The target was a YolD-like family protein from Bacillus, and the binder was a nanobody (VHH).

Target sequence: MKDIREVSPYDDRERIEDTLLRSFISEIEILITYYKNGYFPTMYMTVIEIHPLKRTVICIDTFGDKYAFSLIDIIDAR

Starting nanobody: QVQLVETGGGLVQPGGSLRLSCTASGFSVLNYRLHWVRQAPGKGLEWLSSITPVFGTTSYADSVKGRFTISRDNAKNTLYLQMNSLQPDDTAVYFCARNAGIFSDSGSYYWGQGTQVTVSS

Modelled complex:
């Protein structure tokens, strides 16, 4: 069978979702850029919960502080 | 062990509707990127729609946007394609496919055997 990835779209939204999933599954730290009150902070965090129906992820930083993000507010994940 | 089986194809008149089902075994439809693809007679594969793992973000080719809807039902472990406003150039064998891995960077897929859709007066 041919590789359909060559004909299907892949965009920043799908890359961001894959990065969040990789962090959750593999327990790895990732760099998240998010919208907050007109600013775009960037932090290293690990995804510890995914809430698909609410479209929210829960992340923890290196100090153990928890952050709840709506997916719409996550601008980039690397 | 991974298996995809398409059903629901058939003969339909122009302007009609049809819902295709893709029943999965050996994995949960929630956990993998899934696609609908078609192949018209004598033509190559045409990607139609995808749904992302977990988050369920959907995407569509311009040729079917507004007419086709991808969805999944975790309880039945089934992927669907609702096709409306069908026209003769929608005539094709329709396949569902799953990426080999959870992430979009895998280069291979699992495929169903396909189901024939024929749109003719």
């Amino acid at each position: 069978m041919k590789d359909i990835r060559e004909v299907s779209p892949y965009d920043d939204r799908e890359r961001i979702e894959d990065t969040l999933l990789r962090s959750f599954i593999s327990e790895i730290e990732i760099l998240i850029t998010y919208y907050k009150n007109g600013y775009f902070p960037t932090m290293y965090m690990t995804v510890i919960e995914i809430h698909p129906l609410k479209r929210t992820v829960i992340c923890i930083d290196t100090f153990g502080d928890k952050y709840a993000f709506s997916l719409i507010d996550i601008i980039d994940a690397r | 062990q991974v298996q995809l089986v398409e059903t629901g194809g058939g003969l339909v008149q122009p302007g009609g509707s049809l819902r295709l089902s893709c029943t999965a075994s050996g994995f949960s439809v929630l956990n993998y990127r899934l696609h609908w693809v078609r192949q018209a007679p004598g033509k190559g594969l045409e990607w139609l729609s995808s749904i992302t793992p977990v988050f369920g973000t959907t995407s569509y080719a311009d040729s079917v946007k507004g007419r086709f809807t991808i969805s999944r039902d975790n309880a039945k472990n089934t992927l669907y394609l609702q096709m409306n406003s069908l026209q003769p150039d929608d005539t094709a064998v329709y396949f569902c496919a799953r990426n080999a891995g959870i992430f979009s960077d895998s280069g291979s897929y699992y495929w169903g055997q396909g189901t024939q859709v024929t749109v003719s007066s």

The site took in the target's N-terminal stretch around I4, a helical face bearing E14, E17, D18, L21, R22 and I25, and a hydrophobic patch where L21 met I50, P52, V57 and L71. Numbering is sequential along each chain.

All structures and binding outcomes here were computed, and none came from an assay. Each step was compared with the parent, the best design up to that point.

## Step 1: N99Q

The binder's N99, in CDR3, had no steady contact with the target. The short version for N99Q: likely no change in binding. The longer amide found no steady partner either, and the starting design remained the parent.

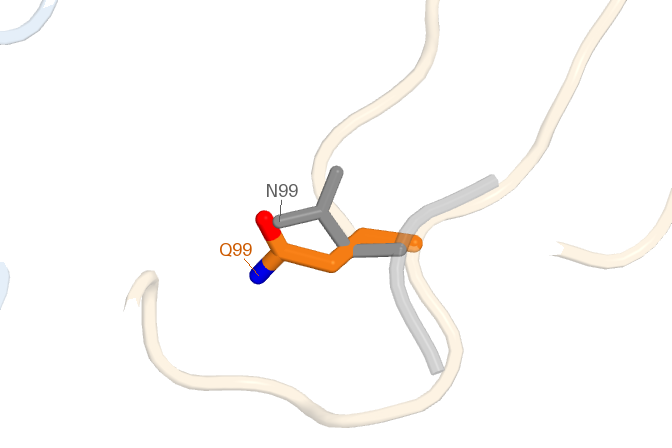
N99Q, with the old side chain gray and the new one orange; target residues, blue in close-ups, are too distant to appear here. Here and below, any dashes link polar atoms that lie close in one sampled model; the text goes by what most predictions agree on, which may be fewer bonds.

## Step 2: T57W+F103Y

T57 in CDR2 hydrogen-bonded to target E17, while F103 in CDR3 lay against target D18, L21 and R22. With T57W+F103Y in place, predicted binding fell sharply. No reliable pose emerged. Tryptophan may have cost the hydrogen bond and crowded the helix, but neither swap was tested alone.

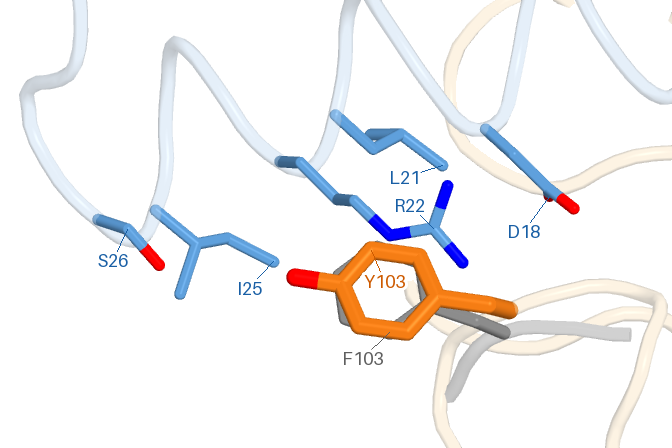
F103Y beside target D18, L21, R22, I25 and S26.

## Step 3: F55H+Y109N

F55 in CDR2 sat among target E17, L20, L21, I50, V57 and L71, its backbone hydrogen-bonded to target R55. Y109 in CDR3 touched target D3 and I4 and hydrogen-bonded to D3 and the R5 backbone. These polar swaps in the binder greatly weakened predicted binding. The complex could not be modelled with confidence; lost hydrophobic contact at either position was a plausible cause.

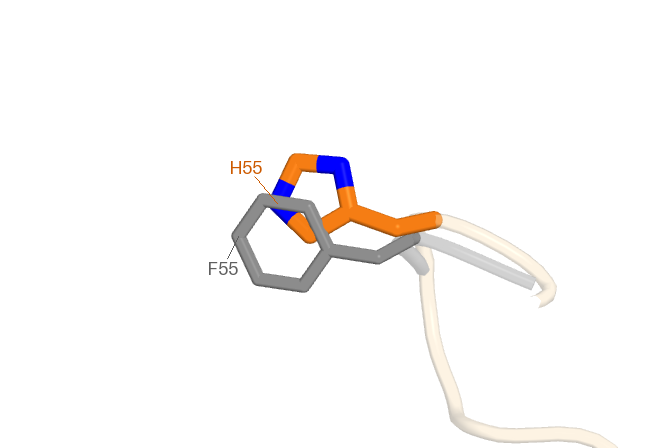
F55H, with the old binder laid onto the new pose and no target residue near enough to draw.

## Step 4: R33Y

R33 in CDR1 formed a salt bridge with target D18. For the R33Y variant, the predicted strength of binding grew, and it became the parent. Tyrosine hydrogen-bonded to D18 and rested against target E14, although binder D105 lost its salt bridge to target R22. A ring with a hydrogen-bonding tip apparently served this acidic surface better than a flexible positive charge.

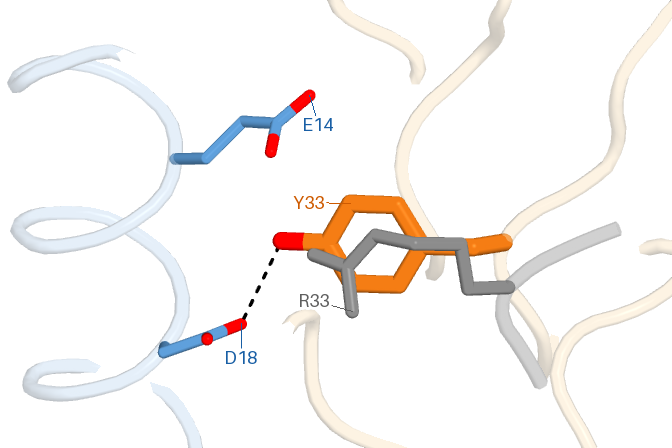
R33Y beside target E14 and D18.

## Step 5: T52N

T52 in CDR2 touched target E17 and hydrogen-bonded to it. The short version for T52N: likely much worse binding. The binder's placement became uncertain. Asparagine can also donate hydrogen bonds, so the loss suggested that threonine's particular shape and reach mattered.

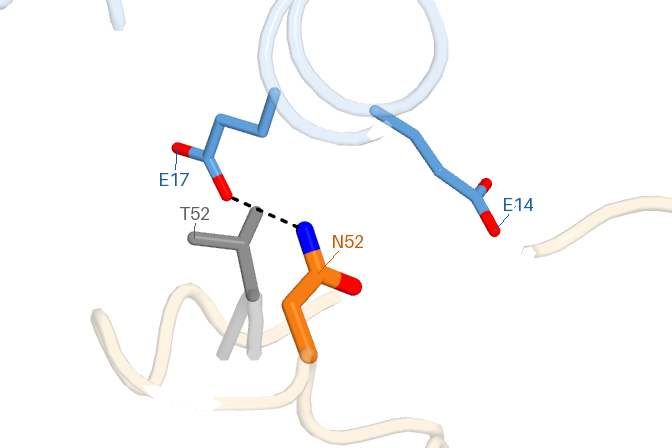
T52N beside target E14 and E17.

## Step 6: T52K

The same threonine, still paired with target E17, was changed to lysine. With T52K in place, predicted binding dropped steeply, and no dependable pose was found. Although its charge complements glutamate, lysine was probably too long for a position suited to a compact hydroxyl side chain.

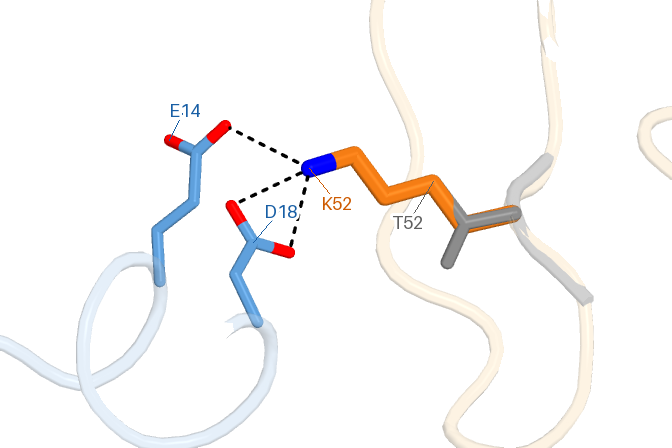
T52K near target E14 and D18, with the old binder laid onto the new pose.

## Step 7: V54T+F103M

V54 in CDR2 touched target L21 and P52, and F103 in CDR3 now met target D18 and R22. This pair of swaps in the binder severely weakened predicted binding. No trustworthy structure resulted. Threonine may have put a hydroxyl against a nonpolar surface, but its effect could not be separated from the methionine's.

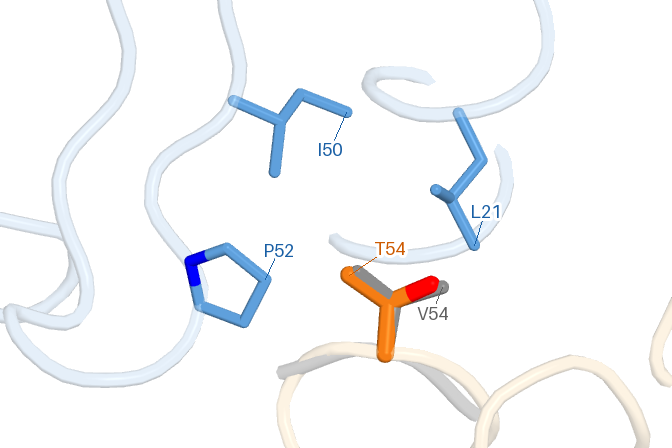
V54T beside target L21, I50 and P52.

## Step 8: Y109D

In this parent, Y109 in CDR3 leaned on target D3 and I4. For the Y109D variant, computed binding strength increased, and the swap was carried forward. Aspartate touched I4 and hydrogen-bonded to its backbone, which may have outweighed the like charge of nearby D3. Elsewhere, binder Y33 gained a hydrogen bond to the backbone of target E14, while framework V37 lost contact with target I4.

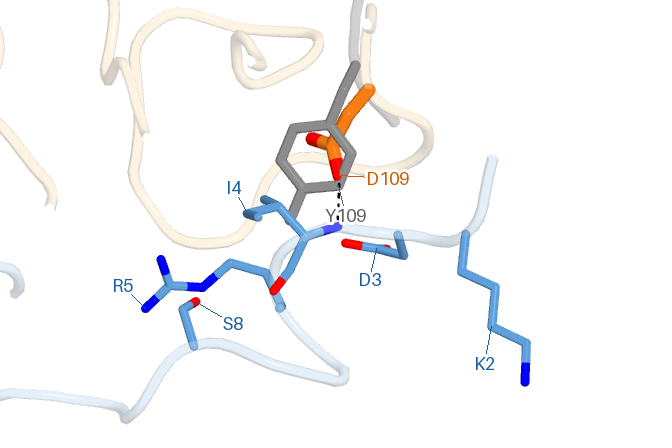
Y109D beside target K2, D3, I4, R5 and S8.

## Step 9: I102L+F103L

In CDR3, I102 had no steady partner, while F103 lay against target D18 and R22. The short version for I102L+F103L: likely better binding, and both swaps entered the parent. L102 met target D18 and L21, and L103 reached target I25. The leucines seemed to spread nonpolar contact along the helix, though neither could be credited alone.

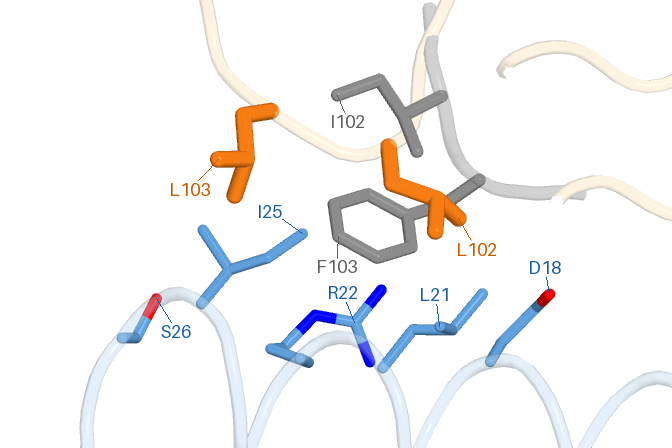
I102L+F103L beside target D18, L21, R22, I25 and S26.

## Step 10: D109E

The binder's D109 touched target I4 and hydrogen-bonded to its backbone, close to target D3. With D109E in place, predicted binding fell. Glutamate kept those interactions but pressed directly against the like-charged D3. Binder Y33 lost its bond to the target E14 backbone, L102 traded target D18 for I25, and L103 left I25. The extra length may have shifted the loop.

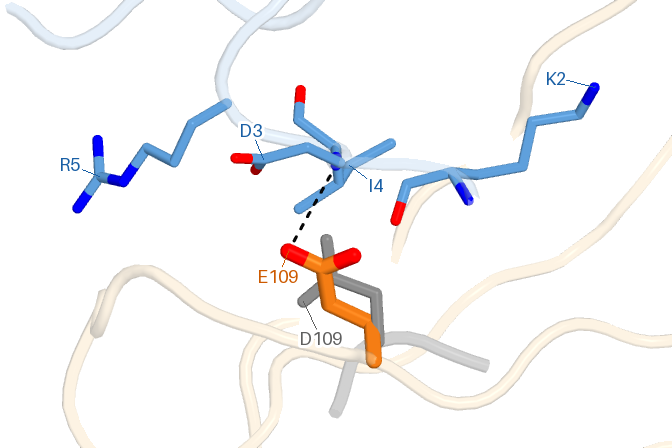
D109E beside target K2, D3, I4 and R5.

## Step 11: H35V

H35 in CDR1 rested against target I4. This smaller side chain in the binder weakened predicted binding. Valine still touched I4, but binder Y33 lost its hydrogen bond to the target E14 backbone. Histidine perhaps filled the space better; the local contacts did not explain the difference.

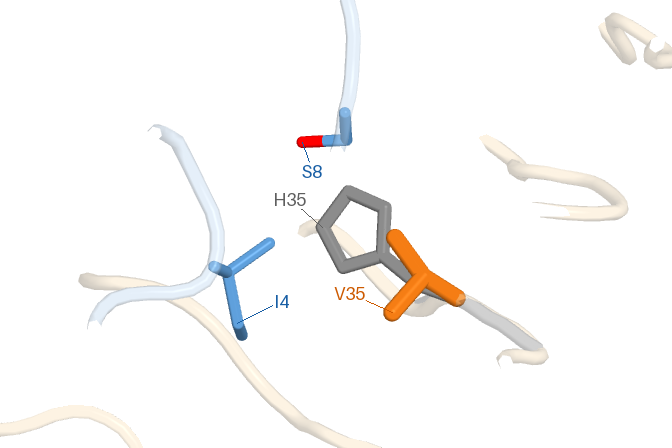
H35V beside target I4 and S8.

## Step 12: D109Y

The binder's D109, bonded to the target I4 backbone near D3, was returned to tyrosine. For the D109Y variant, predicted binding strength shrank greatly. Yet tyrosine touched target K2, D3 and I4 and hydrogen-bonded to the K2 and I4 backbones, while binder L103 and S104 gained contacts with target D18. Binder Y33 lost its bond to the target E14 backbone, and A97 and L102 parted from target I4 and D18, respectively. These mixed changes did not account for so large a decline.

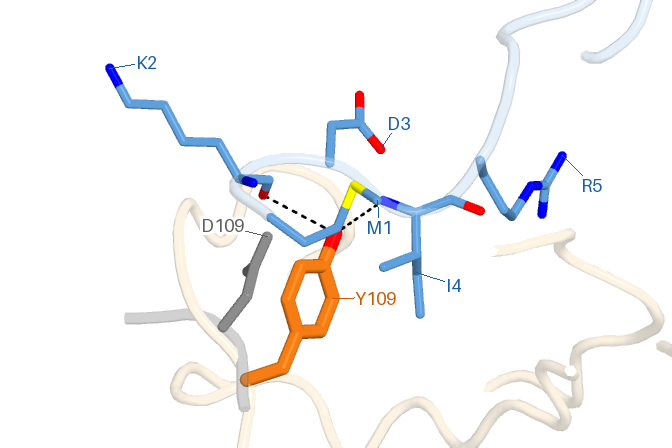
D109Y beside target M1, K2, D3, I4 and R5.

## Step 13: N99Q

By now, N99 in CDR3 touched target I4. The short version for N99Q: likely better binding, and the variant became the parent. Glutamine reached target R5 as well as I4. The same swap had made no difference in step 1, so the intervening changes had probably brought this position near enough for extra length to help.

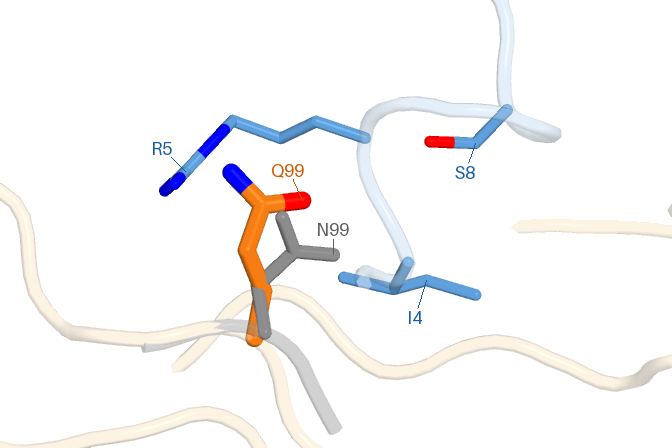
N99Q beside target I4, R5 and S8.

## Step 14: F55D+A97I

The binder's F55 nestled among target E17, L21, I50, V57 and L71, while A97 in CDR3 only grazed target I4. With F55D+A97I in place, predicted binding fell far below the parent's. The pose was unresolved. A charge facing the hydrophobic patch was a likely cause, with the isoleucine's contribution unknown.

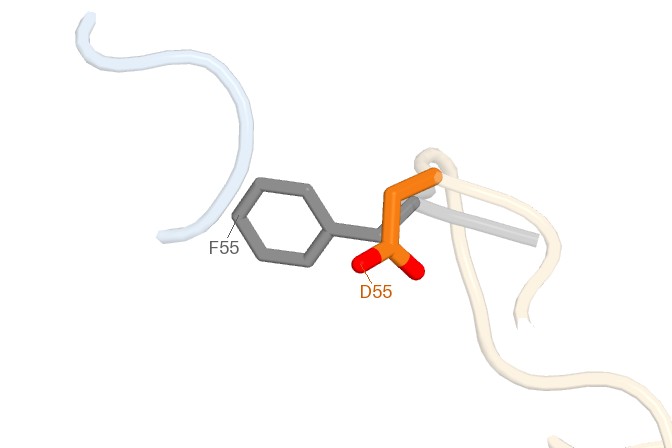
F55D, with the old binder laid onto the new pose and no target residue within drawing range.

## Step 15: A97D+L103D

The binder's A97 brushed target I4, and its L103 touched target I25. These acidic swaps in CDR3 greatly weakened predicted binding. No convincing pose was obtained. Each set a carboxylate where a nonpolar side chain had faced an isoleucine, so either could have been responsible.

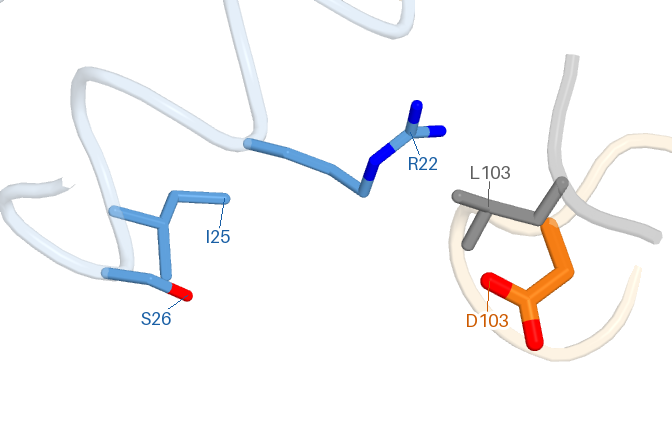
L103D beside target R22, I25 and S26.

## Step 16: H35I+F55N

The binder's H35 met target I4, and its F55 covered the hydrophobic patch. For the H35I+F55N variant, expected binding strength shrank drastically, and the binder could not be placed reliably. A small amide probably made a poor substitute for the phenyl ring, though losing the histidine may also have hurt.

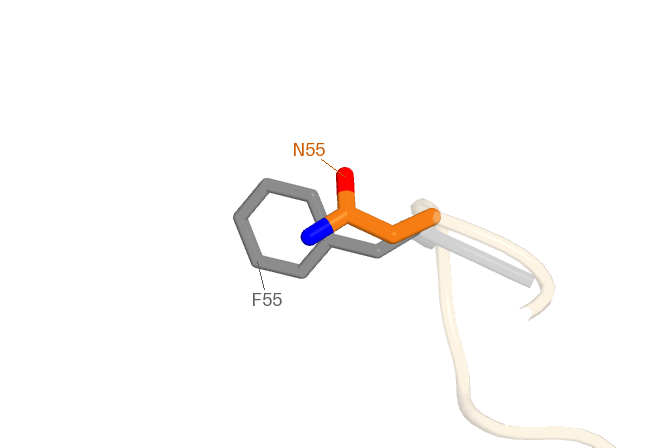
F55N, with the old binder laid onto the new pose and no target residue close enough to show.

## Step 17: F55K

The binder's F55, against target E17, L21, I50, V57 and L71, was changed on its own. The short version for F55K: likely far worse binding. The model gave no settled arrangement. Lysine's flexible, charged chain presumably could not replace a flat ring among nonpolar residues.

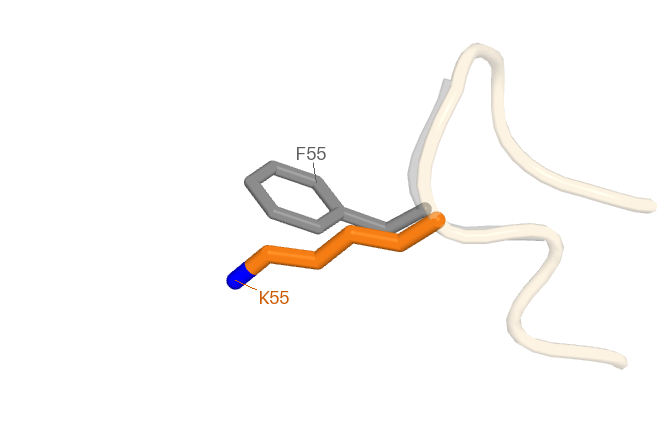
F55K, with the old binder laid onto the new pose and no target residue near enough to appear.

## Step 18: F55D

The same phenylalanine on the target's hydrophobic patch became aspartate, with binder A97 left intact. With F55D in place, predicted binding fell steeply, again without a reliable pose. This swap alone was thus enough for a loss like that in step 14, probably because burying a carboxylate is costly, especially near target E17.

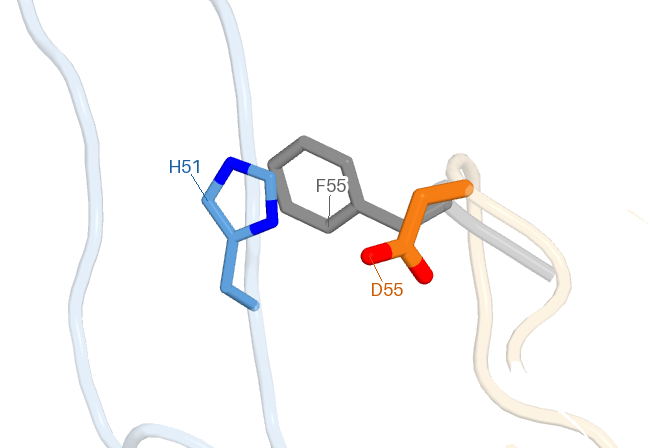
F55D near target H51, with the old binder laid onto the new pose.

## The resulting design

The best design carried R33Y+N99Q+I102L+F103L+Y109D. It was predicted to bind far better than the starting nanobody, with a confidently modelled interface.

Final sequence: QVQLVETGGGLVQPGGSLRLSCTASGFSVLNYYLHWVRQAPGKGLEWLSSITPVFGTTSYADSVKGRFTISRDNAKNTLYLQMNSLQPDDTAVYFCARQAGLLSDSGSDYWGQGTQVTVSS

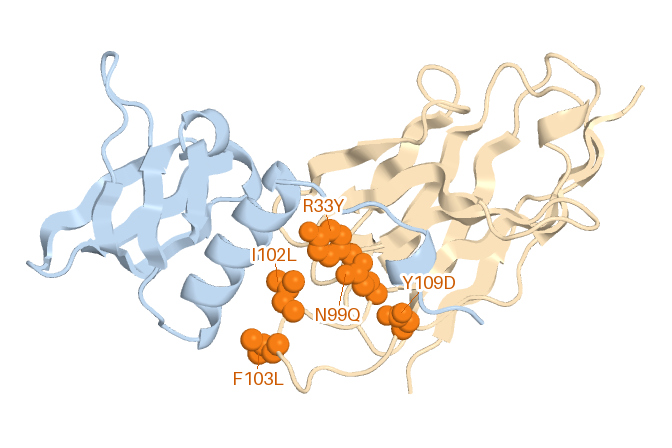
The whole final complex, with the target pale blue, the binder pale orange and the side chains that differ from the start as orange spheres.

At the target's hydrophobic patch, the predictions favored phenylalanine at binder position 55, alongside nonpolar P53 and V54. Along the helix, they favored small hydroxyl side chains at binder 52 and 57 for target E17, tyrosine at 33 for target E14 and D18, and the leucine pair at 102 and 103 for target L21 and I25.

Around target I4, they favored histidine at binder 35, a short aspartate at 109 bonding to the target backbone, and glutamine at 99 once the other swaps were present. The binder's framework residues L45, W47, F95 and W111 also cradled the target's N-terminal stretch, though they were never varied.

The predictions argued against a charge at binder 55, asparagine or lysine at 52, valine at 35, larger side chains at 109, and aspartates at 97 and 103 together. Overall, they appeared to favor close fit and well-placed hydrogen bonds over simple matching of charges.